The target was a bacterial NAD(P)-dependent oxidoreductase of the SDR family.

Target sequence: MDLGLKNKIAVITGGSIGIGYAVAQAFAREGVHLALCARGEERVREVAQTISREYGVKAVGVRADVSKAEDINNFVKEIEKEFGEIDILVNNAGTGSAEKIGSLSNSVGEEKRKQI

Starting minibinder sequence: QSFDVIVPGPELLERMGEIENVEEFRKLMRSLHEEARKRIPGLPKPTDEQAEATSRVAYRALKRYVEENQ

Co-folded model of the target and the binder:
């Protein structure tokens, strides 16, 4: 069944292992492009490359500790550079990063920046 | 369009055992998204079609993961 997700952009925190990885694979199977972060740089980059090759989507992996604001700020800059705006956020690794990453959505990110 | 999909805390993983179908999962995701919209004003509300599609993908992935890791 075609779910109509092809070419959407998903951001997945903690996407290099476990449930985050399983969800990343599932979205990539639907033609969704991915930005992944995890604490292990080599693994998250390797996972992104594997997903990109296996499913034919754009996938980037960025090292980030989601508990550290500097890492999340860097992750947000990389997402904006590679994709611009995003369509889906899977907040798998936790906690306060959703606000900063969510600012890249069409409605949230642009409207907040203009209103400031 | 974008929305916050909160996956998985220990509570969600425990509740996956109680969720019998994708419609129940979609109701849970809708509730979590509504909570996220309270914390992040202006977070877009997905269309029903988008929410259905993402819920089906997430549900299949989570159910399979839980089943394989029991």
């Amino acid at each position: 069944m075609d779910l109509g997700l092809k070419n959407k952009i998903a951001v997945i925190t903690g996407g290099s292992i476990g449930i985050g990885y399983a969800v990343a694979q599932a979205f990539a199977r639907e033609g969704v492009h991915l930005a992944l972060c995890a604490r292990g740089e080599e693994r998250v980059r390797e996972v992104a490359q594997t997903i990109s090759r296996e499913y034919g989507v754009k996938a980037v992996g960025v090292r980030a500790d989601v508990s550290k604001a500097e890492d999340i700020n860097n992750f947000v800059k990389e997402i904006e550079k590679e994709f611009g705006e995003i369509d889906i956020l899977v907040n798998n690794a936790g906690t306060g990063s959703a606000e900063k990453i969510g600012s890249l959505s069409n409605s949230v990110g642009e409207e907040k920046r203009k209103q400031i | 369009q974008s929305f916050d999909v909160i996956v998985p805390g220990p509570e969600l993983l425990e509740r996956m055992g109680e969720i019998e179908n994708v419609e129940e999962f979609r109701k849970l995701m809708r509730s979590l998204h509504e909570e996220a919209r309270k914390r992040i004003p202006g977070l877009p509300k997905p269309t029903d079609e988008q929410a259905e599609a993402t819920s089906r993908v997430a549900y299949r992935a989570l159910k399979r993961y839980v089943e394989e890791n029991q």

All structures and outcomes described here were computed, and none was measured in an experiment.

Given leucine in place of the binder's Ile40, alanine in place of Pro41 and phenylalanine in place of Ala53, the model expected weaker binding than for the starting design. Ile40 had rested against target Ala98 and Glu99, Pro41 had grazed target Lys112, and Ala53 had met target Leu3 and Leu5. The variant could not be placed reliably, leaving the cause unresolved.

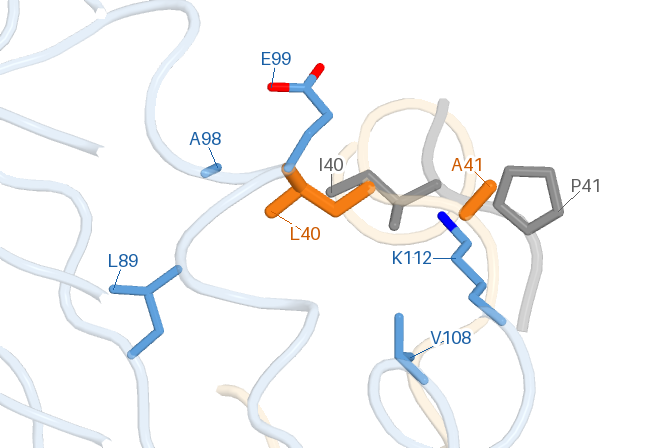
Leucine at 40 and alanine at 41 near target Ala98, Glu99 and Lys112, with old side chains gray, new ones orange and target residues blue. These views use one predicted model apiece and draw its polar contacts as dashes; the description keeps to bonds found in a majority of the models.

Under leucine in place of Ile40, lysine in place of Pro44 and methionine in place of Ala53, the predicted interface also became weaker. Pro44 had lain against target Val108, a nonpolar partner ill suited to a charge. Both unsuccessful variants enlarged Ala53, but they also shared Leu40, and neither yielded a dependable structure.

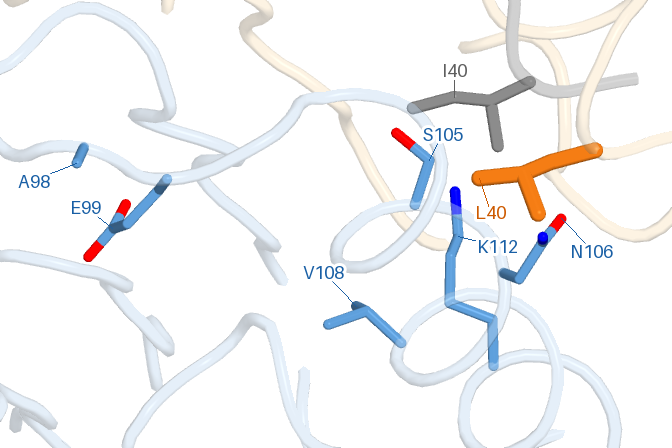
Leucine in place of Ile40, near target Ala98 and Glu99.

Tyrosine in place of Gln1, asparagine in place of Val5 and serine in place of Val7 were together expected to weaken binding. Val5 had formed backbone hydrogen bonds with Leu89 and Asn91 of a target strand, whereas the other two made only light contact. Valine favors strand geometry, so losing two may have loosened this pairing, although the new arrangement was uncertain.

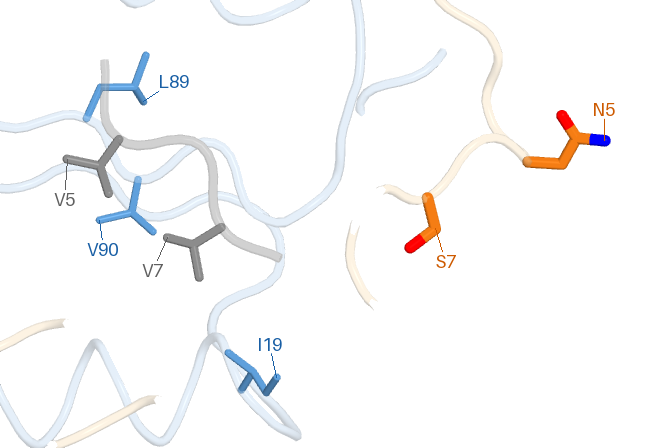
Asparagine at 5 and serine at 7, near target Ile19, Leu89 and Val90.

Given alanine in place of Met29, glutamine in place of Ile40 and valine in place of Thr54, predicted binding was diminished. Met29 had no lasting target contact, while Thr54 had met target Phe27 and Ile88. With no reliable placement, the loss could not be traced to one mutation.

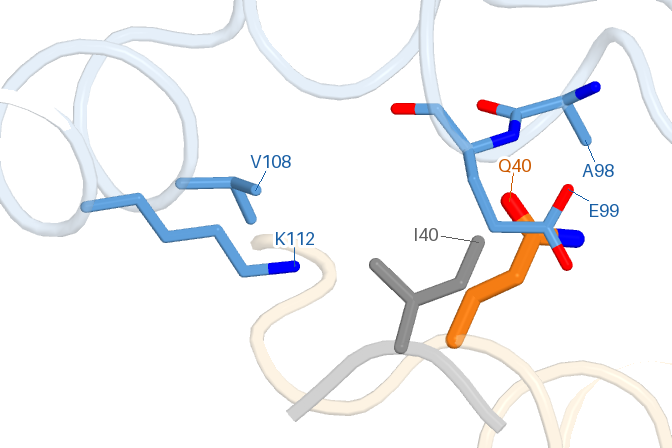
Glutamine in place of Ile40, near target Ala98 and Glu99.

Under phenylalanine in place of Ile40, valine in place of Thr54 and methionine in place of Leu62, the modelled interface became neither stronger nor weaker. Phe40 kept target Glu99 and traded Ala98 for Thr95 and Gly96. Val54 still met target Phe27 and Ile88, and Met62 still met target Ile19. The starting design was retained.

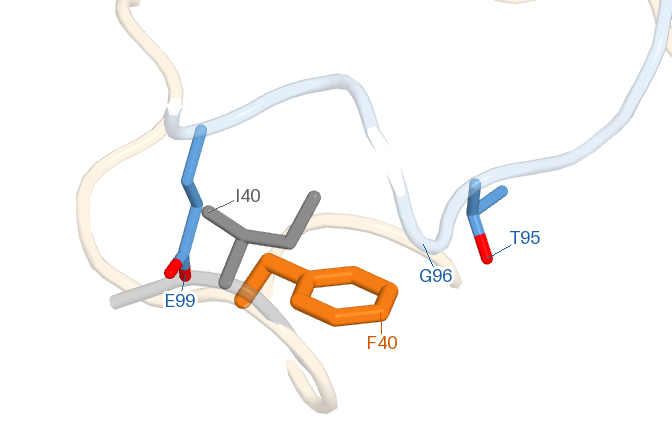
Phenylalanine in place of Ile40, with target Thr95, Gly96 and Glu99.

Leucine in place of Gly9 was expected to improve binding greatly. The glycine, in the binder's first helix, had made no consistent contact. Leucine nestled against target Ile19, Val23, Val90 and Asn92, and its backbone hydrogen-bonded to Asn91. The binder shifted, its Phe3 switching backbone partners from target Leu89 to Ile86. Covering a largely hydrophobic patch probably drove the gain, and this variant became the best design so far.

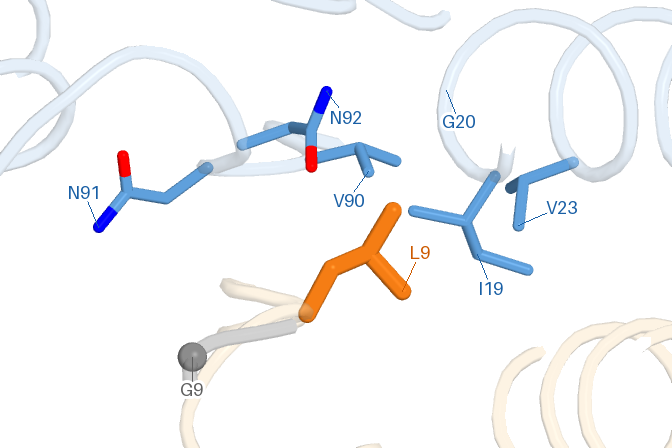
Leucine in place of Gly9, with target Ile19, Val23, Val90, Asn91 and Asn92.

Given glutamate in place of Pro44 and proline in place of Leu62, the model expected greatly diminished binding. Pro44 no longer had a regular target partner, but Leu62, in the third helix, covered target Ile19. Proline lacks the amide hydrogen that helical bonding requires and may have distorted that helix, though no trustworthy structure emerged.

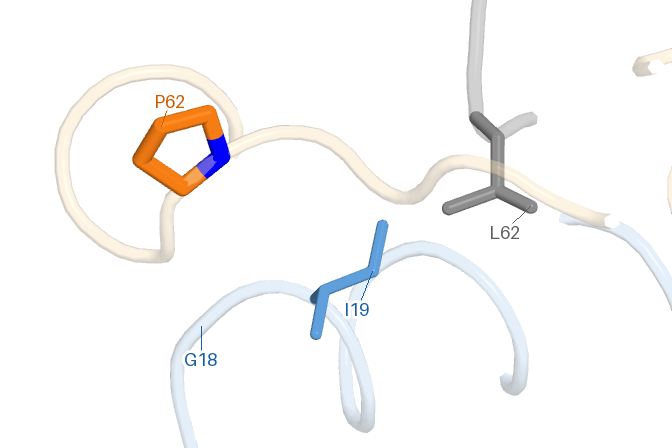
Proline in place of Leu62, near target Gly18 and Ile19.

Under serine in place of Gln1, asparagine in place of Ile40 and valine in place of Ala58, the predicted interface became stronger. Position 1 still brushed target Glu85, and position 40 still met target Glu99. Val58 reached target Phe27, which alanine had not, while binder Arg60 lost a salt bridge to target Glu30. The added nonpolar contact was a plausible cause, but was not tested alone. All three mutations were carried forward.

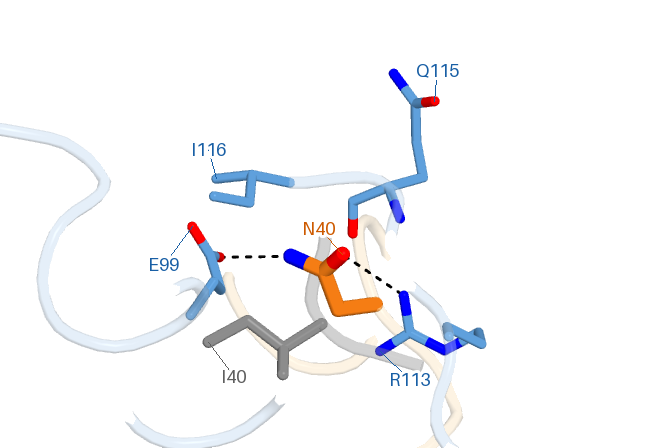
Asparagine in place of Ile40, near target Glu99 and Arg113.

Phenylalanine in place of Val57 and arginine in place of Tyr65 were expected to weaken binding sharply. These third-helix residues had covered target Ala26 and Phe27, and target Gly18 and Ile19, respectively. Crowding at the first site or charge at the second could have been responsible, but the variant's position was too uncertain to tell.

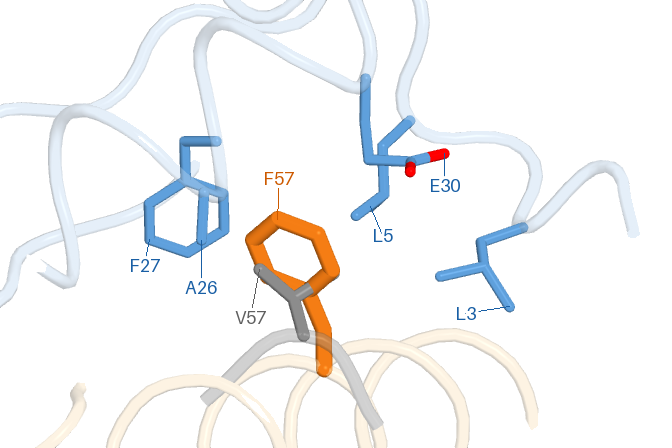
Phenylalanine in place of Val57, near target Ala26, Phe27 and Glu30.

Given arginine in place of Val7, predicted binding was diminished. Valine had lain against target Val90 and formed backbone hydrogen bonds with Leu89 and Asn91. Arginine only skimmed target Asn91 and Thr95, and the pairing with Leu89 passed to binder Asp4 and Ile6. A long, charged side chain apparently suited this nonpolar site poorly.

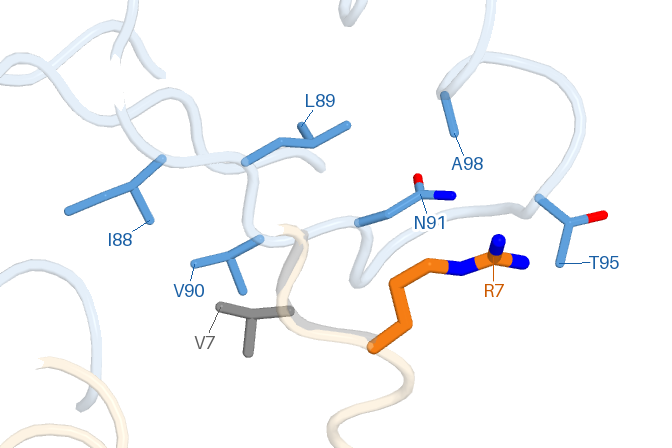
Arginine in place of Val7, with target Leu89, Val90, Asn91 and Thr95.

Under proline in place of both Ala53 and Val57, the modelled interface became much weaker. These residues had faced target Leu3 and Leu5, and target Ala26 and Phe27, respectively. Two prolines one turn apart probably disrupted the third helix, although no reliable structure confirmed this.

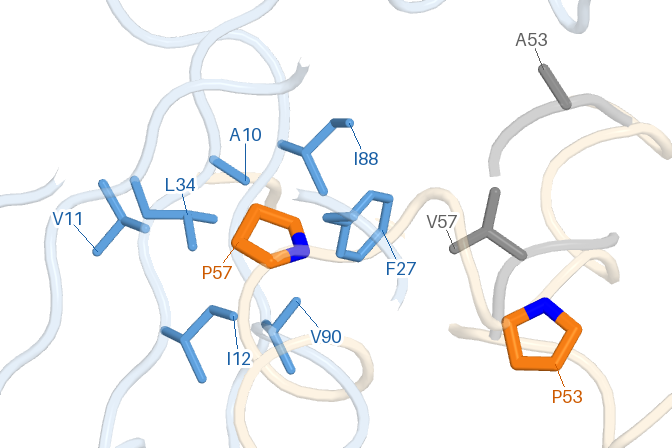
Prolines at 53 and 57, near target Phe27, Ile88 and Val90.

Leucine in place of Val7 was expected to weaken binding. It lost valine's backbone hydrogen bonds and contact with target Val90, keeping only a glancing contact with Asn91. Binder Arg39 also lost its salt bridge to target Glu99. Hydrophobicity alone therefore seemed insufficient here, and shape or strand preference may have mattered.

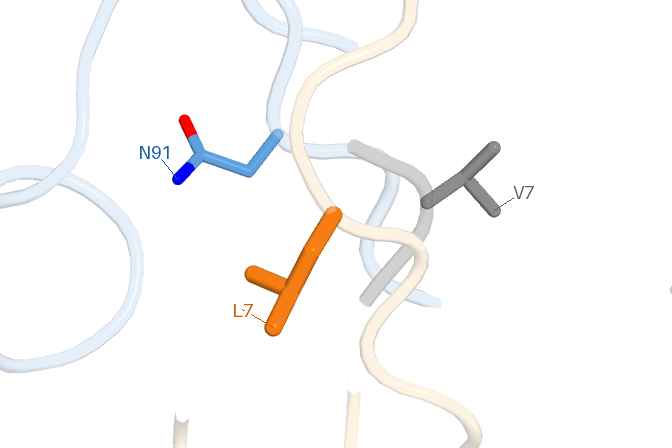
Leucine in place of Val7, near target Asn91.

Given phenylalanine in place of Leu9, the model expected diminished binding. The ring still met target Val23, Val90 and Asn92, but lost Ile19 and the backbone hydrogen bond to Asn91. Binder Pro10 also left target Asn92. The rigid ring seemingly fitted this site less well than leucine.

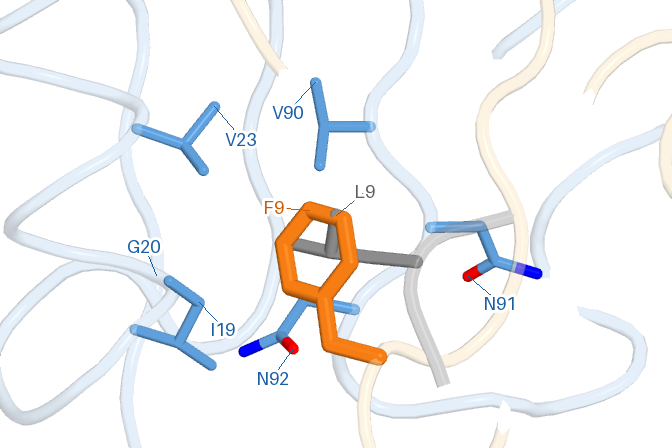
Phenylalanine in place of Leu9, with target Ile19, Val23, Val90 and Asn92.

Under leucine in place of Val57, the predicted interface became weaker. Leucine kept target Ala26 and Phe27 and additionally reached Leu3, Leu5 and Glu30. However, binder Phe3 lost target Ile86, Asp87 and Gly102, suggesting that extra bulk at one site had disturbed the fit at another.

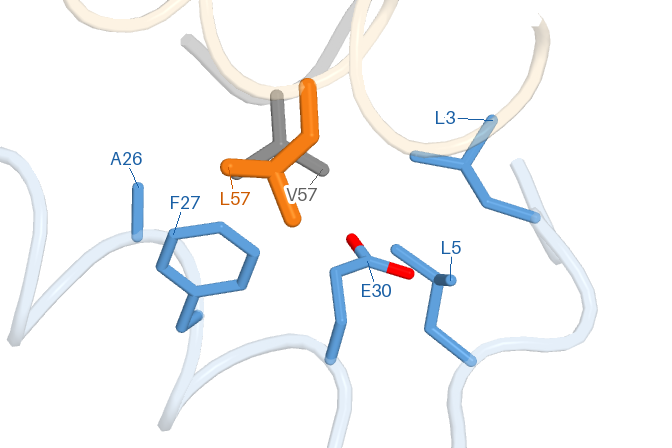
Leucine in place of Val57, with target Leu3, Leu5, Ala26, Phe27 and Glu30.

Phenylalanine in place of Val7 and serine in place of Thr54 were expected to leave binding about as it was. Unlike arginine or leucine, Phe7 preserved both backbone partners and the contact with target Val90, and it added Ile88. Ser54 kept target Phe27 and also met Ile88. Binder Arg39 and Asn40 lost target Glu99, perhaps offsetting these gains, and neither mutation was kept.

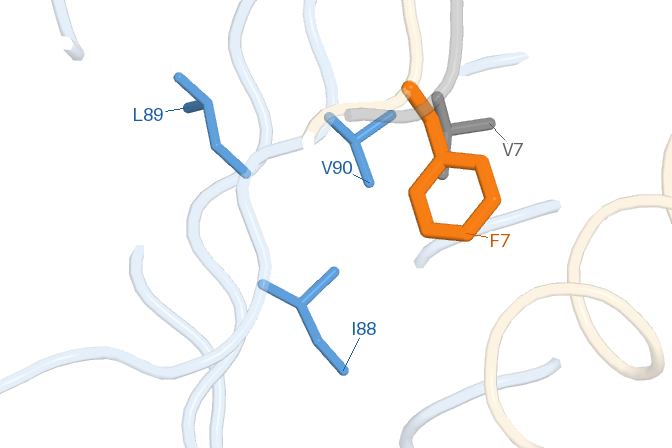
Phenylalanine in place of Val7, with target Ile88, Leu89 and Val90.

Given tyrosine in place of Arg60, predicted binding was essentially unaltered. Arginine had only grazed target Leu3 and Glu30, and tyrosine found no stable partner. This third-helix position appeared peripheral, and arginine was retained.

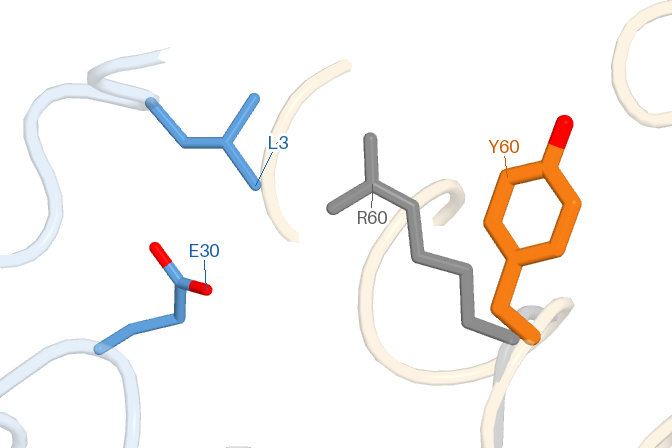
Tyrosine in place of Arg60, near target Leu3 and Glu30.

Under glutamine in place of Ser1 and threonine in place of Val57, the modelled interface became weaker. Gln1 met target Glu85 more closely, and Thr57 kept target Ala26 and Phe27. Yet binder Phe3 lost target Leu89 and Gly102, and Ala53 lost target Leu3. A hydroxyl against a nonpolar surface may have been costly, but the two mutations were not separated.

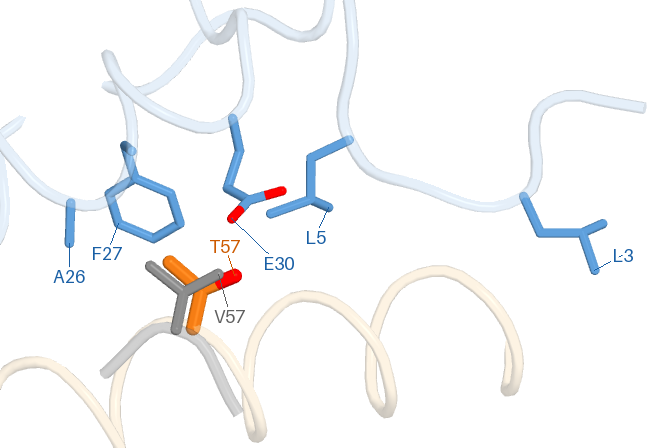
Threonine in place of Val57, with target Ala26 and Phe27.

Valine in place of Ile6 and aspartate in place of Pro8 were expected to improve binding. Ile6 had only brushed target Leu89 and Ala98, whereas Val6 lay against Val90 and formed backbone hydrogen bonds with Leu89 and Asn91, the role previously held by Val7. Asp8, like the proline, made little contact. The binder shifted, and its Asp4 paired with target Leu89 while shedding a close like-charge contact with Asp87. A more favorable strand register was the likely explanation, though neither mutation could be credited alone. This variant became the best design so far.

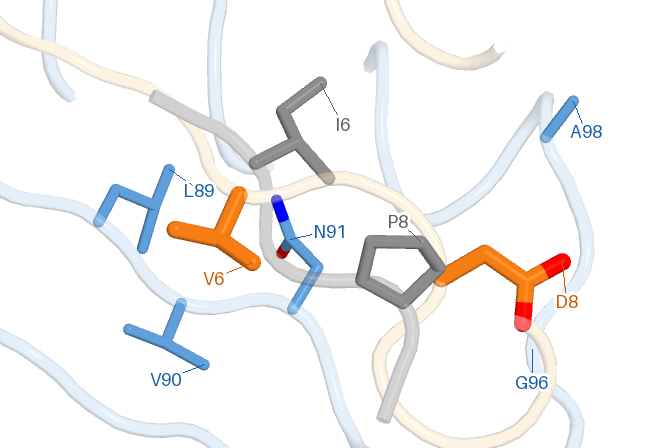
Valine at 6 and aspartate at 8, with target Leu89, Val90, Asn91 and Gly96.

Given glutamate in place of Arg64, the model expected little change in binding. The mutation removed a positive charge near target Arg29, but glutamate hardly reached that residue and formed no salt bridge. Arg64 was retained.

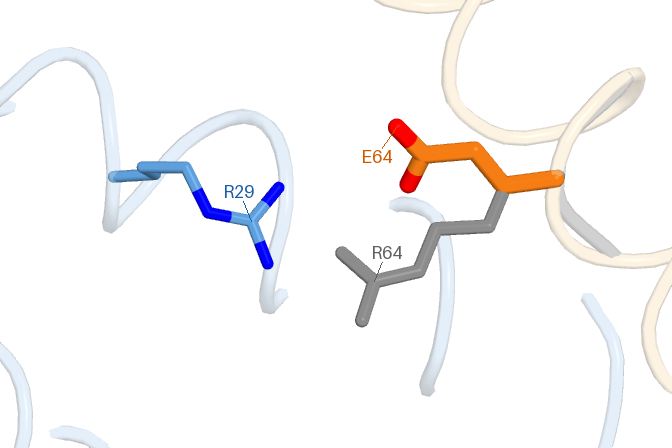
Glutamate in place of Arg64, near target Arg29.

The best design overall carried Ser1, Val6, Asp8, Leu9, Asn40 and Val58. It was predicted to bind far better than the starting design, and its interface was modelled with confidence.

Final sequence: SSFDVVVDLPELLERMGEIENVEEFRKLMRSLHEEARKRNPGLPKPTDEQAEATSRVVYRALKRYVEENQ

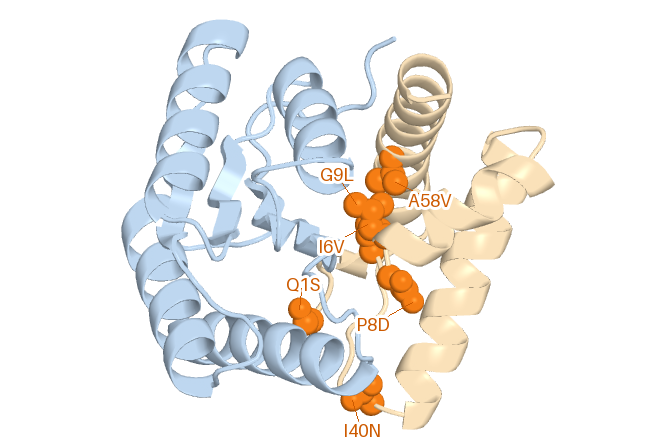
The final complex, with the target pale blue, the binder pale orange and the mutated side chains as orange spheres.

The predictions favored a binder that paired with the target's strand and covered the neighboring hydrophobic helix. Binder Asp4 and Val6 supplied backbone hydrogen bonds along target Asp87, Leu89 and Asn91, with valine resting on Val90. The clearest side-chain preference was at position 9, where leucine, rather than glycine or phenylalanine, bridged target Ile19, Val23 and Val90.

On the binder's third helix, the favored residues were compact and nonpolar at Ala53, Val57, Val58 and Ala61, facing target Leu5, Ala26, Phe27 and Val23. Larger hydrophobic side chains at Leu13, Leu62 and Tyr65 covered target Ile19. Positions 54, 60 and 64 tolerated substitution, and charge pairs with target Arg29 or Glu30 offered no evident benefit. The predictions disfavored extra bulk at 57, mutations that displaced the strand's valine from target Val90 without a good substitute, and variants with prolines in the third helix.